A minibinder for UPF0213 protein FHW74_001338

The target is UPF0213 protein FHW74_001338, from Gammaproteobacteria.

Target sequence: MNCWFLYLIRTADNRLYTGVTTDTARRLLQHQTGKGARALRGKGALTLVFAQQVGERSQALRIEYRIKQLPKREKERLVAGEIALADLFPDLPAPAIRND

Starting binder sequence: MSEAERRIAELEAELRELQRIMPMLARAPNRRRAYEAFRRQIEGKADPRELRKLERAYRRGNERRTRRLWILLGAKRQSAIVAELQALRAELQ

In silico complex, binder last:
Amino acid sequence: MNCWFLYLIRTADNRLYTGVTTDTARRLLQHQTGKGARALRGKGALTLVFAQQVGERSQALRIEYRIKQLPKREKERLVAGEIALADLFPDLPAPAIRND
Amino acid sequence: MSEAERRIAELEAELRELQRIMPMLARAPNRRRAYEAFRRQIEGKADPRELRKLERAYRRGNERRTRRLWILLGAKRQSAIVAELQALRAELQ
């Protein structure tokens, strides 16, 4: 079962891009080298500022749709840890317990 | 202060430092100060083999390969930091 992550990327001009992926490092590399989203081409250095496991693909897509619609200030609260994804999606399980 | 709270503060500081130096490397991948700052941030945390590839590309002046390698290594480290932050914050709730 693939584990999907919701992630946020900050651009050099201080905008936030929302996406989902199974591999955040590979996806960021794709974006930074111009092989990812058109919206991120030419935006300079890209920084990963949020990533959380959200489950299977269908749930990840539902969450992505909702998070993309948030105002920037609410996305910034999510990045800062002032709100959690579980606050917005109450039936979302807590982040996965770390394996030692 | 709990061990988790101390660890969160450490990870947040590391992420801020990476966010500061990554744009410098994007603009000038062969600039020595930026390279050394990045290396300090990922030493002991990155795969040594990948770090050696980055060092070789840097020493040879291969700007394209240097840029690609630090983007990859920076992305891997940022992803790991953010994942650990989310897990630690969940523990504190």
């Amino acid at each position: 079962m693939n584990c999907w992550f919701l992630y946020l990327i900050r651009t050099a001009d201080n905008r936030l891009y929302t996406g989902v992926t199974t591999d955040t490092a590979r996806r960021l590399l794709q974006h930074q080298t111009g092989k990812g989203a058109r919206a991120l081409r030419g935006k300079g250095a890209l920084t990963l500022v949020f990533a959380q496991q959200v489950g299977e693909r269908s749930q990840a897509l539902r969450i992505e749709y909702r998070i993309k619609q948030l105002p920037k200030r609410e996305k910034e609260r999510l990045v800062a840890g002032e709100i959690a994804l579980a606050d917005l999606f109450p039936d979302l399980p807590a982040p996965a317990i770390r394996n030692d | 202060m709990s061990e988790a709270e101390r660890r969160i503060a450490e990870l947040e500081a590391e992420l801020r430092e990476l966010q500061r130096i990554m744009p410098m490397l994007a603009r000038a991948p062969n600039r020595r100060r930026a390279y050394e700052a990045f290396r300090r941030q990922i030493e002991g945390k990155a795969d040594p083999r990948e770090l050696r590839k980055l060092e070789r590309a840097y020493r040879r002046g291969n700007e394209r390969r240097t840029r690609r390698l630090w983007i990859l290594l920076g992305a891997k480290r940022q992803s790991a930091i953010v994942a650990e932050l989310q897990a630690l914050r969940a523990e504190l709730q």

Nothing here is measured in a lab: every structure and every outcome is a computer prediction.

Design 1 makes p.Arg68Glu + p.Lys76Arg in the starting binder, which serves as the reference until a better design replaces it. The model suggests that the pair leaves affinity about where it was. Both swaps sit on the binder's fourth helix. Arg68 only grazes target Leu29, whereas Glu68 rests against it, and Arg76 meets target Ala25 just as lysine does. Neither swap is kept.

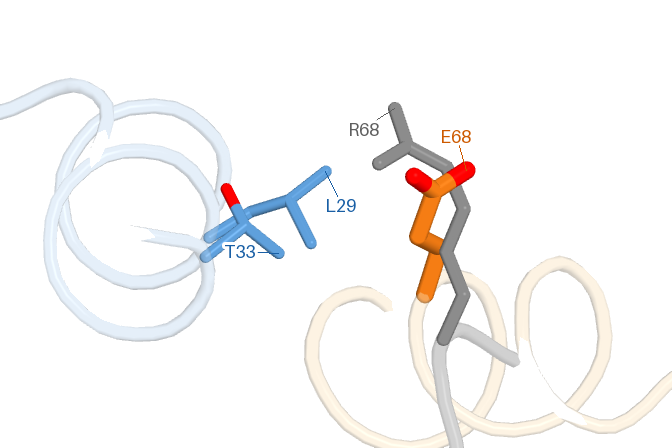
The p.Arg68Glu swap beside target Leu29 and Thr33, with the old side chain gray, the new one orange and target residues blue. Dashes in these pictures mark polar contacts in a single prediction; some don't hold up in repeat predictions, and the text doesn't count them.

Design 2 carries p.Ile71Lys, and its engagement with the target likely intensifies. On the fourth helix, Ile71 lies against target Leu29 and Gln32. Lysine instead donates a hydrogen bond to the Gln32 backbone, which a hydrocarbon side chain cannot do and which may explain the gain. Elsewhere, binder Gln78 settles against target Leu28 and Thr47, and binder Arg89 against target Gly81. This design becomes the reference.

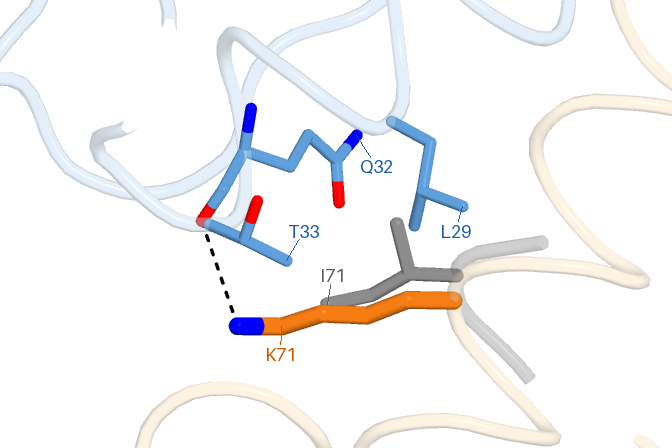
The p.Ile71Lys swap with target Leu29, Gln32 and Thr33.

Introduced into the reference as design 3, p.Gln19Lys + p.Gln86Trp produces a predicted loss in binding. Gln19, on the binder's first helix, normally touches target Thr47, and Gln86, on the fourth, touches target Phe50. The variant cannot be placed reliably on the target, so its contacts are unknown. Either the added charge or the bulky ring could be responsible, and both swaps are dropped.

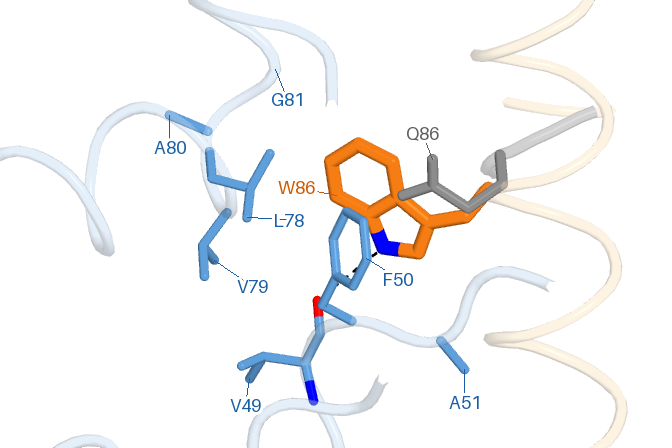
The p.Gln86Trp swap with target Val49 to Ala51 and Leu78 to Gly81.

Once p.Leu69Tyr is made in design 4, the modelled interaction with the target is strengthened. Position 69 is on the binder's fourth helix, but neither leucine nor tyrosine holds a consistent contact with the target, so the contacts do not explain the result. Tyr69 joins Lys71 in the reference.

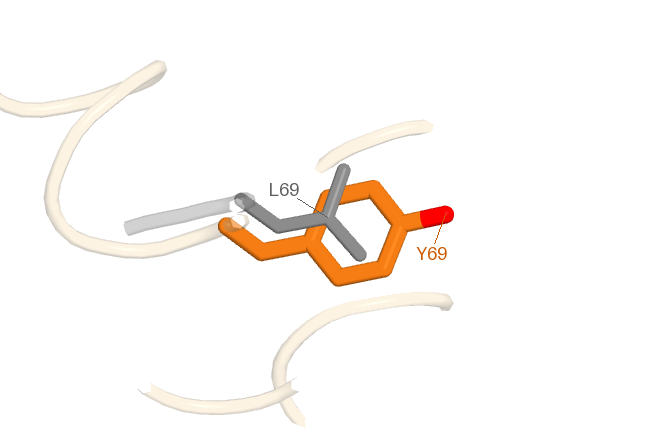
The p.Leu69Tyr swap, with no target residue near enough to draw.

With p.Gln86Glu, design 5 is expected to bind the target worse. Binder Gln86 leans on target Phe50, while glutamate shifts to target Gln52, and binder Val82 also loses touch with Phe50. The swap barely changes the side chain's size, so the likely problem is a negative charge that suits the aromatic surface less well than a neutral amide. The reference keeps Gln86.

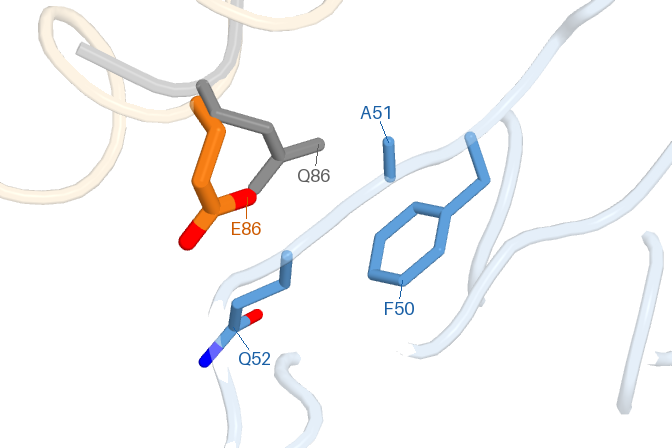
The p.Gln86Glu swap beside target Phe50, Ala51 and Gln52.

Design 6 takes on p.Arg89Met and is predicted to bind far more loosely. Near the end of the binder's fourth helix, Arg89 hydrogen-bonds to the backbone of target Val79 and lies against target Gly81. Methionine retains much of the length but has neither the charge nor the hydrogen bond donors, which may be why no dependable bound arrangement emerges. Arg89 stays.

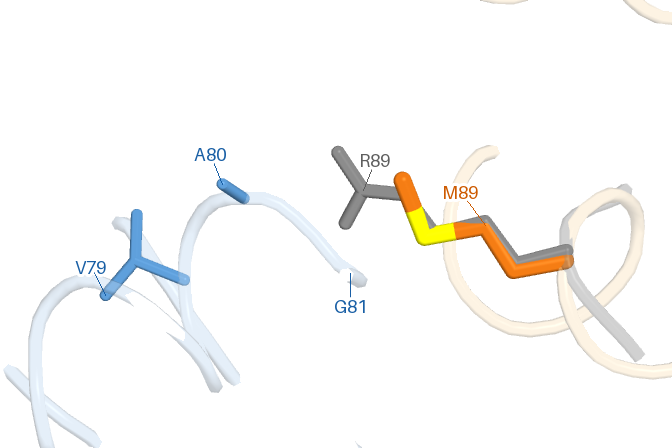
The p.Arg89Met variant laid onto the reference pose, with target Val79, Ala80 and Gly81.

For design 7, the model suggests that p.Gln19His leaves affinity far lower than before. Binder Gln19 rests on Thr47, in a strand of the target, but with histidine the binder's placement becomes uncertain. A rigid ring may be a poor substitute for a flexible amide here, even though both are polar. The swap is set aside.

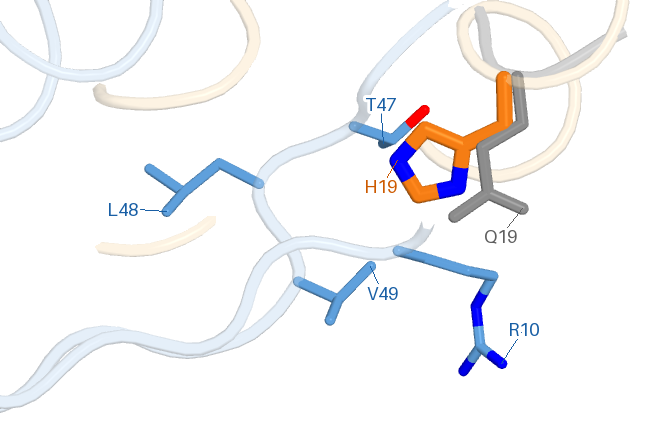
The p.Gln19His variant overlaid on the reference pose, near target Arg10, Thr47, Leu48 and Val49.

Design 8 carries p.Ala75Met, and its engagement with the target likely fades sharply. Ala75, on the binder's fourth helix, tucks its methyl group against Ala25 and Leu28 of a target helix. The methionine variant gives no trustworthy complex. A reasonable inference is that the helices approach too closely to admit a long side chain. Ala75 is retained.

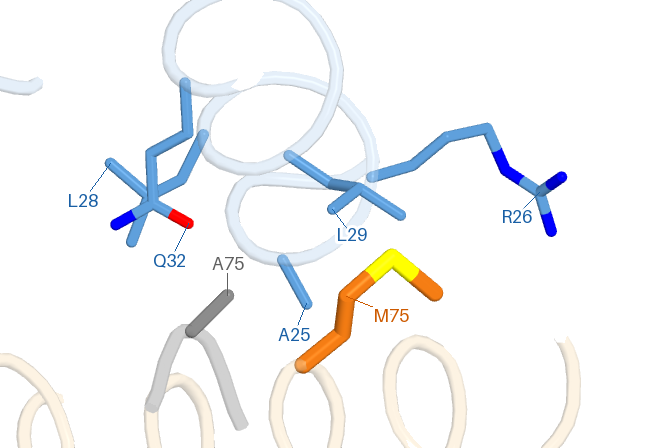
The p.Ala75Met swap among target Ala25, Arg26, Leu28, Leu29 and Gln32.

Introduced into the reference as design 9, p.Ala26Glu produces a computed gain in binding. Ala26, on the binder's first helix, has no lasting contact with the target, whereas the longer glutamate reaches target Gly44. Binder Lys71 also adds close packing to its hydrogen bond with target Gln32. No salt bridge appears, so the benefit may owe more to reach than to charge. Glu26 is carried forward with Tyr69 and Lys71.

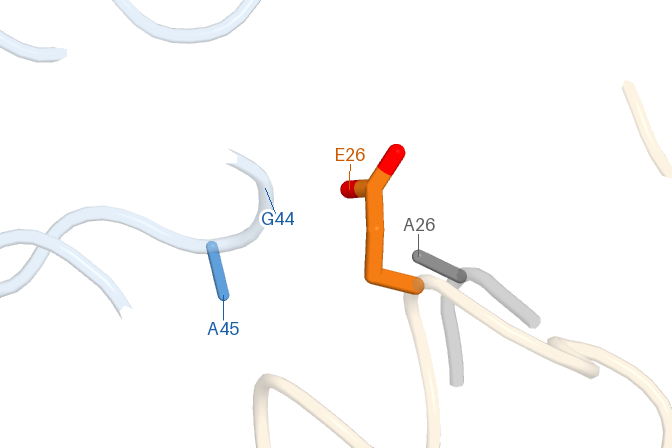
The p.Ala26Glu swap next to target Gly44 and Ala45.

Once p.Gln86Glu is made in this newer reference, giving design 10, the predicted interaction is severely undermined. Binder residue 86 again leaves target Phe50 for Gln52, and this time it also hydrogen-bonds to the backbone of target Gln53. Both glutamate designs give up the Phe50 contact, which suggests that it is worth more than the new bond. The reference is unchanged.

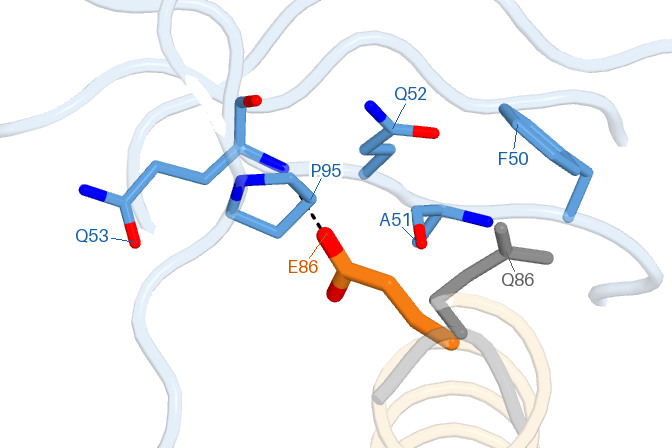
The p.Gln86Glu swap with target Phe50, Ala51, Gln52, Gln53 and Pro95.

If p.Gln19Leu is made, as in design 11, the binder is expected to bind far worse. Glutamine sits against target Thr47, while the leucine variant has no clear position on the target. Leucine is of similar bulk but wholly nonpolar, so filling the space is apparently not enough. The swap is not kept.

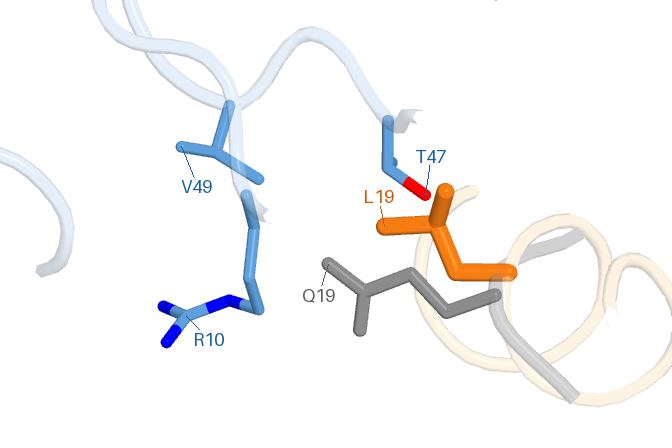
The p.Gln19Leu variant laid onto the reference pose, with target Arg10, Thr47 and Val49.

With p.Leu72Phe + p.Arg89Lys in place, design 12 binds much more loosely in the prediction. On the fourth helix, Phe72 presses on target Leu29, which Leu72 only brushes. Lys89, however, loses arginine's hydrogen bond to target Val79 and scarcely reaches either that residue or Gly81, and binder Val82 parts from target Val49. Positive charge alone may be insufficient at position 89, although the effects of the two swaps cannot be separated. Both are dropped.

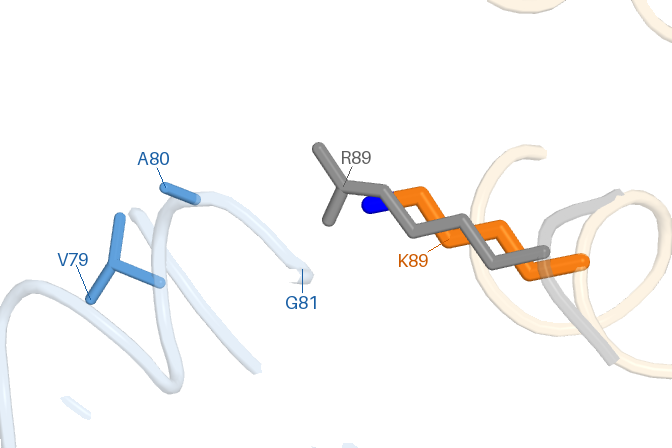
The p.Arg89Lys swap beside target Val79, Ala80 and Gly81.

The model suggests that p.Arg89Val, design 13, leaves affinity far below that of the reference. No reliable complex is available to inspect, but a short, branched hydrocarbon cannot reproduce arginine's bond to the target Val79 backbone and is unlikely to reach target Gly81. Together with the methionine and lysine variants, this points to a need for arginine's long reach and guanidinium group. Arg89 remains.

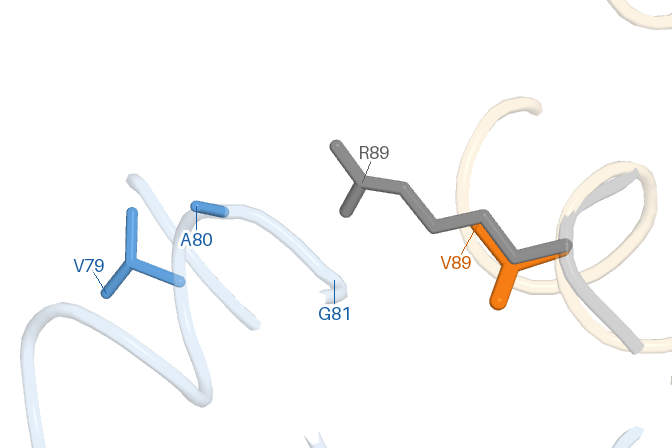
The p.Arg89Val variant overlaid on the reference pose, near target Val79, Ala80 and Gly81.

Design 14 carries p.Gln19Met, and its engagement with the target likely falls away steeply. Methionine is unbranched and flexible like the glutamine that touches target Thr47, yet the model cannot settle on how this variant sits. With histidine and leucine also faring badly, the amide itself seems to matter, though the Thr47 contact alone does not explain why. Gln19 stays.

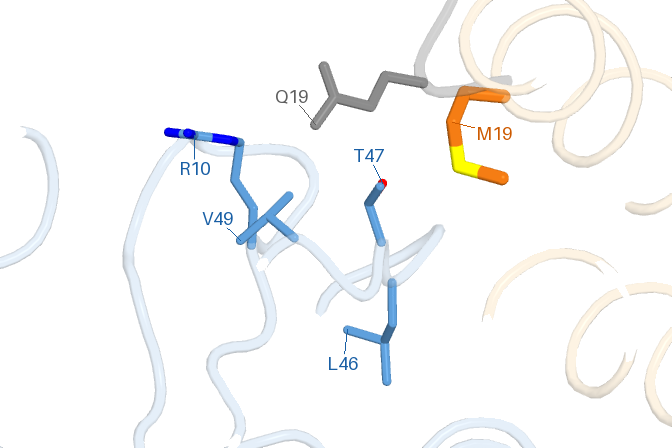
The p.Gln19Met swap with target Arg10, Leu46, Thr47 and Val49.

Introduced into the reference as design 15, p.Ser79Gln produces essentially no net change in predicted binding. Ser79, on the fourth helix, hydrogen-bonds to target Thr24 and touches target Ala25. Glutamine keeps both contacts and adds a hydrogen bond to target Asp23. Meanwhile binder Met22 meets target Ala45, and binder Ala75 loses target Leu29. These changes may cancel, or the cost of ordering a longer side chain may offset the extra bond. The reference keeps Ser79.

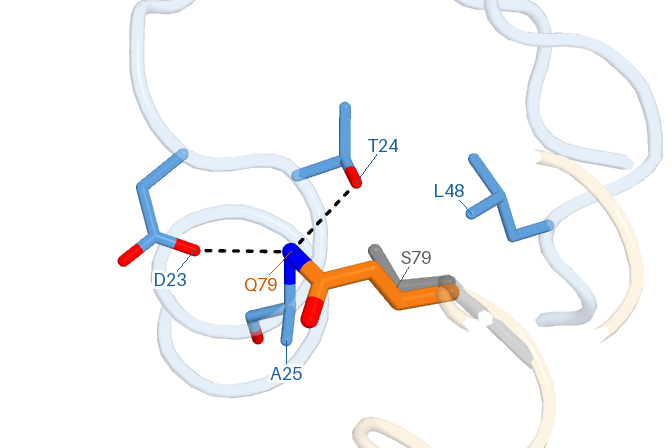
The p.Ser79Gln swap beside target Asp23, Thr24, Ala25 and Leu48.

Once p.Lys71Ser is made in design 16, the modelled interaction is weakened. Binder Lys71 lies along target Gln32 and bonds to its backbone, whereas serine only skims target Leu29 and Gln32. Serine can donate a hydrogen bond but is probably too short to do so here. Given the earlier comparison with isoleucine, the position appears to reward length and a donor together. Lys71 is retained.

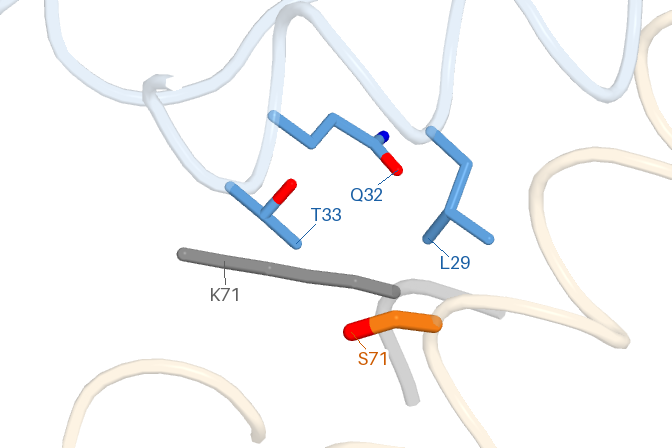
The p.Lys71Ser swap with target Leu29, Gln32 and Thr33.

Given p.Gln19Leu + p.Glu26Leu, design 17 is expected to bind far worse. In the reference these first-helix residues touch target Thr47 and Gly44, respectively, but the variant's placement is too uncertain to assign contacts. Leu19 causes a large predicted loss by itself in design 11, so this result says little about leucine at position 26. Neither swap is kept.

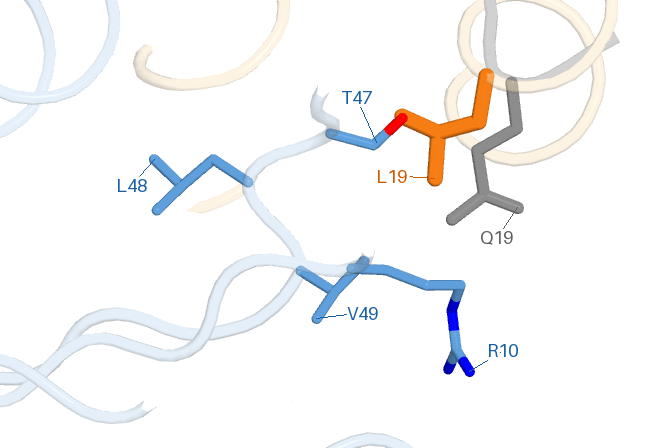
The p.Gln19Leu swap, with the variant laid onto the reference pose near target Arg10, Thr47, Leu48 and Val49.

With p.Glu12Gln + p.Leu72Ile in place, design 18 is predicted to bind more tightly. Residue 12, on the binder's first helix, only grazes target Ala80 in either form. Ile72 sits against target Leu29, where leucine makes marginal contact, and binder Arg89 gains a hydrogen bond to the target Ala80 backbone. Isoleucine's branching near the main chain may fit Leu29 better, but the removal of a charge at position 12 could also contribute, and neither swap is tested alone. Both enter the reference.

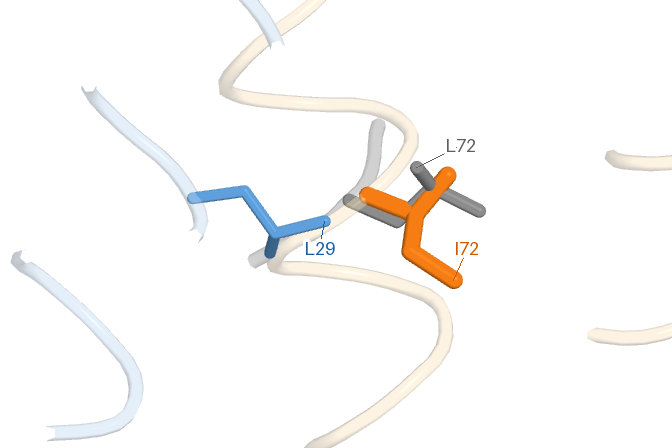
The p.Leu72Ile swap next to target Leu29.

For design 19, the model suggests that p.Gln12Glu + p.Ala75Ile leaves affinity far lower than before. In the reference, binder Gln12 hardly meets target Ala80, while binder Ala75 nestles among target Ala25, Leu28 and Leu29. The variant has no convincing bound arrangement. Crowding at position 75 is the likelier cause, since earlier references tolerate Glu12 and Met75 also fares badly, but the paired swaps leave this unproven. Both are discarded.

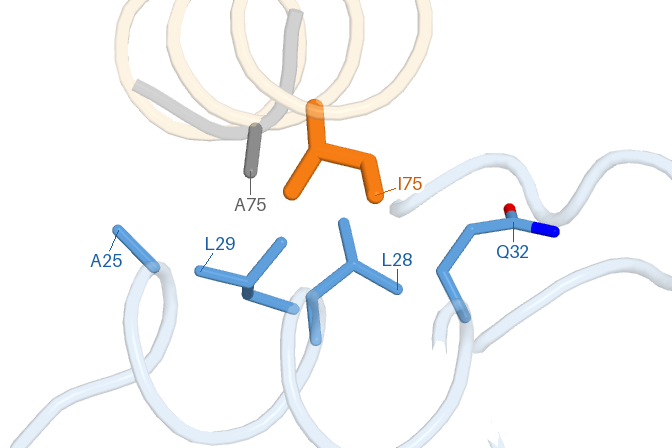
The p.Ala75Ile swap among target Ala25, Leu28, Leu29 and Gln32.

The best design overall is design 18, which differs from the start by p.Glu12Gln + p.Ala26Glu + p.Leu69Tyr + p.Ile71Lys + p.Leu72Ile. It ranks far above the starting binder in predicted binding, and its interface is modelled with confidence.

Final binder sequence: MSEAERRIAELQAELRELQRIMPMLERAPNRRRAYEAFRRQIEGKADPRELRKLERAYRRGNERRTRRYWKILGAKRQSAIVAELQALRAELQ

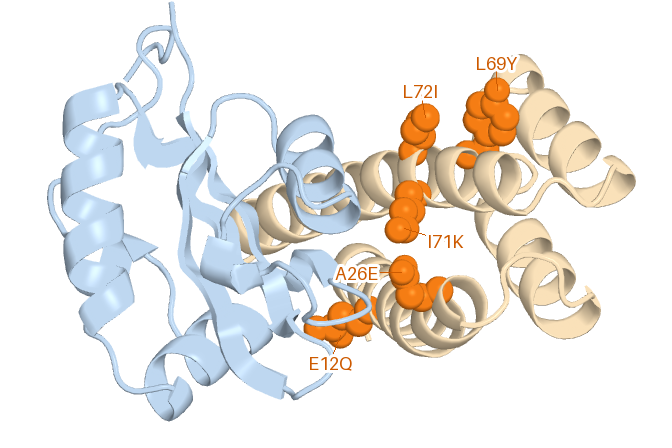
The whole final complex, with the target pale blue, the binder pale orange and side chains that differ from the start as orange spheres.

The predictions favor a binder whose fourth helix carries most of the interface. Against the target helix running from Thr24 to Gln32, they favor a long donor, Lys71, for the Gln32 backbone, a hydrophobic Ile72 on Leu29, and a very small Ala75 between Ala25, Leu28 and Leu29. Binder position 79 accepts either serine or glutamine as a hydrogen bond partner for target Thr24. Along the target's strand, binder Gln78 bonds to the Leu48 backbone and binder Val82 covers Leu48, Val49 and Ala51, though neither binder position is varied here. A neutral Gln86 rests on target Phe50 and bonds to target Gln52, and Arg89 reaches the target backbone around Val79 to Gly81.

On the binder's first helix, Met22 and Pro23 meet target Ala45. The predictions also favor Gln19 and Glu26 there, and Tyr69 on the fourth helix, although none of these is among the final model's steady contacts. They argue against bulk at binder position 75, a short side chain at 71, a negative charge at 86, and every tested replacement of Gln19 or Arg89.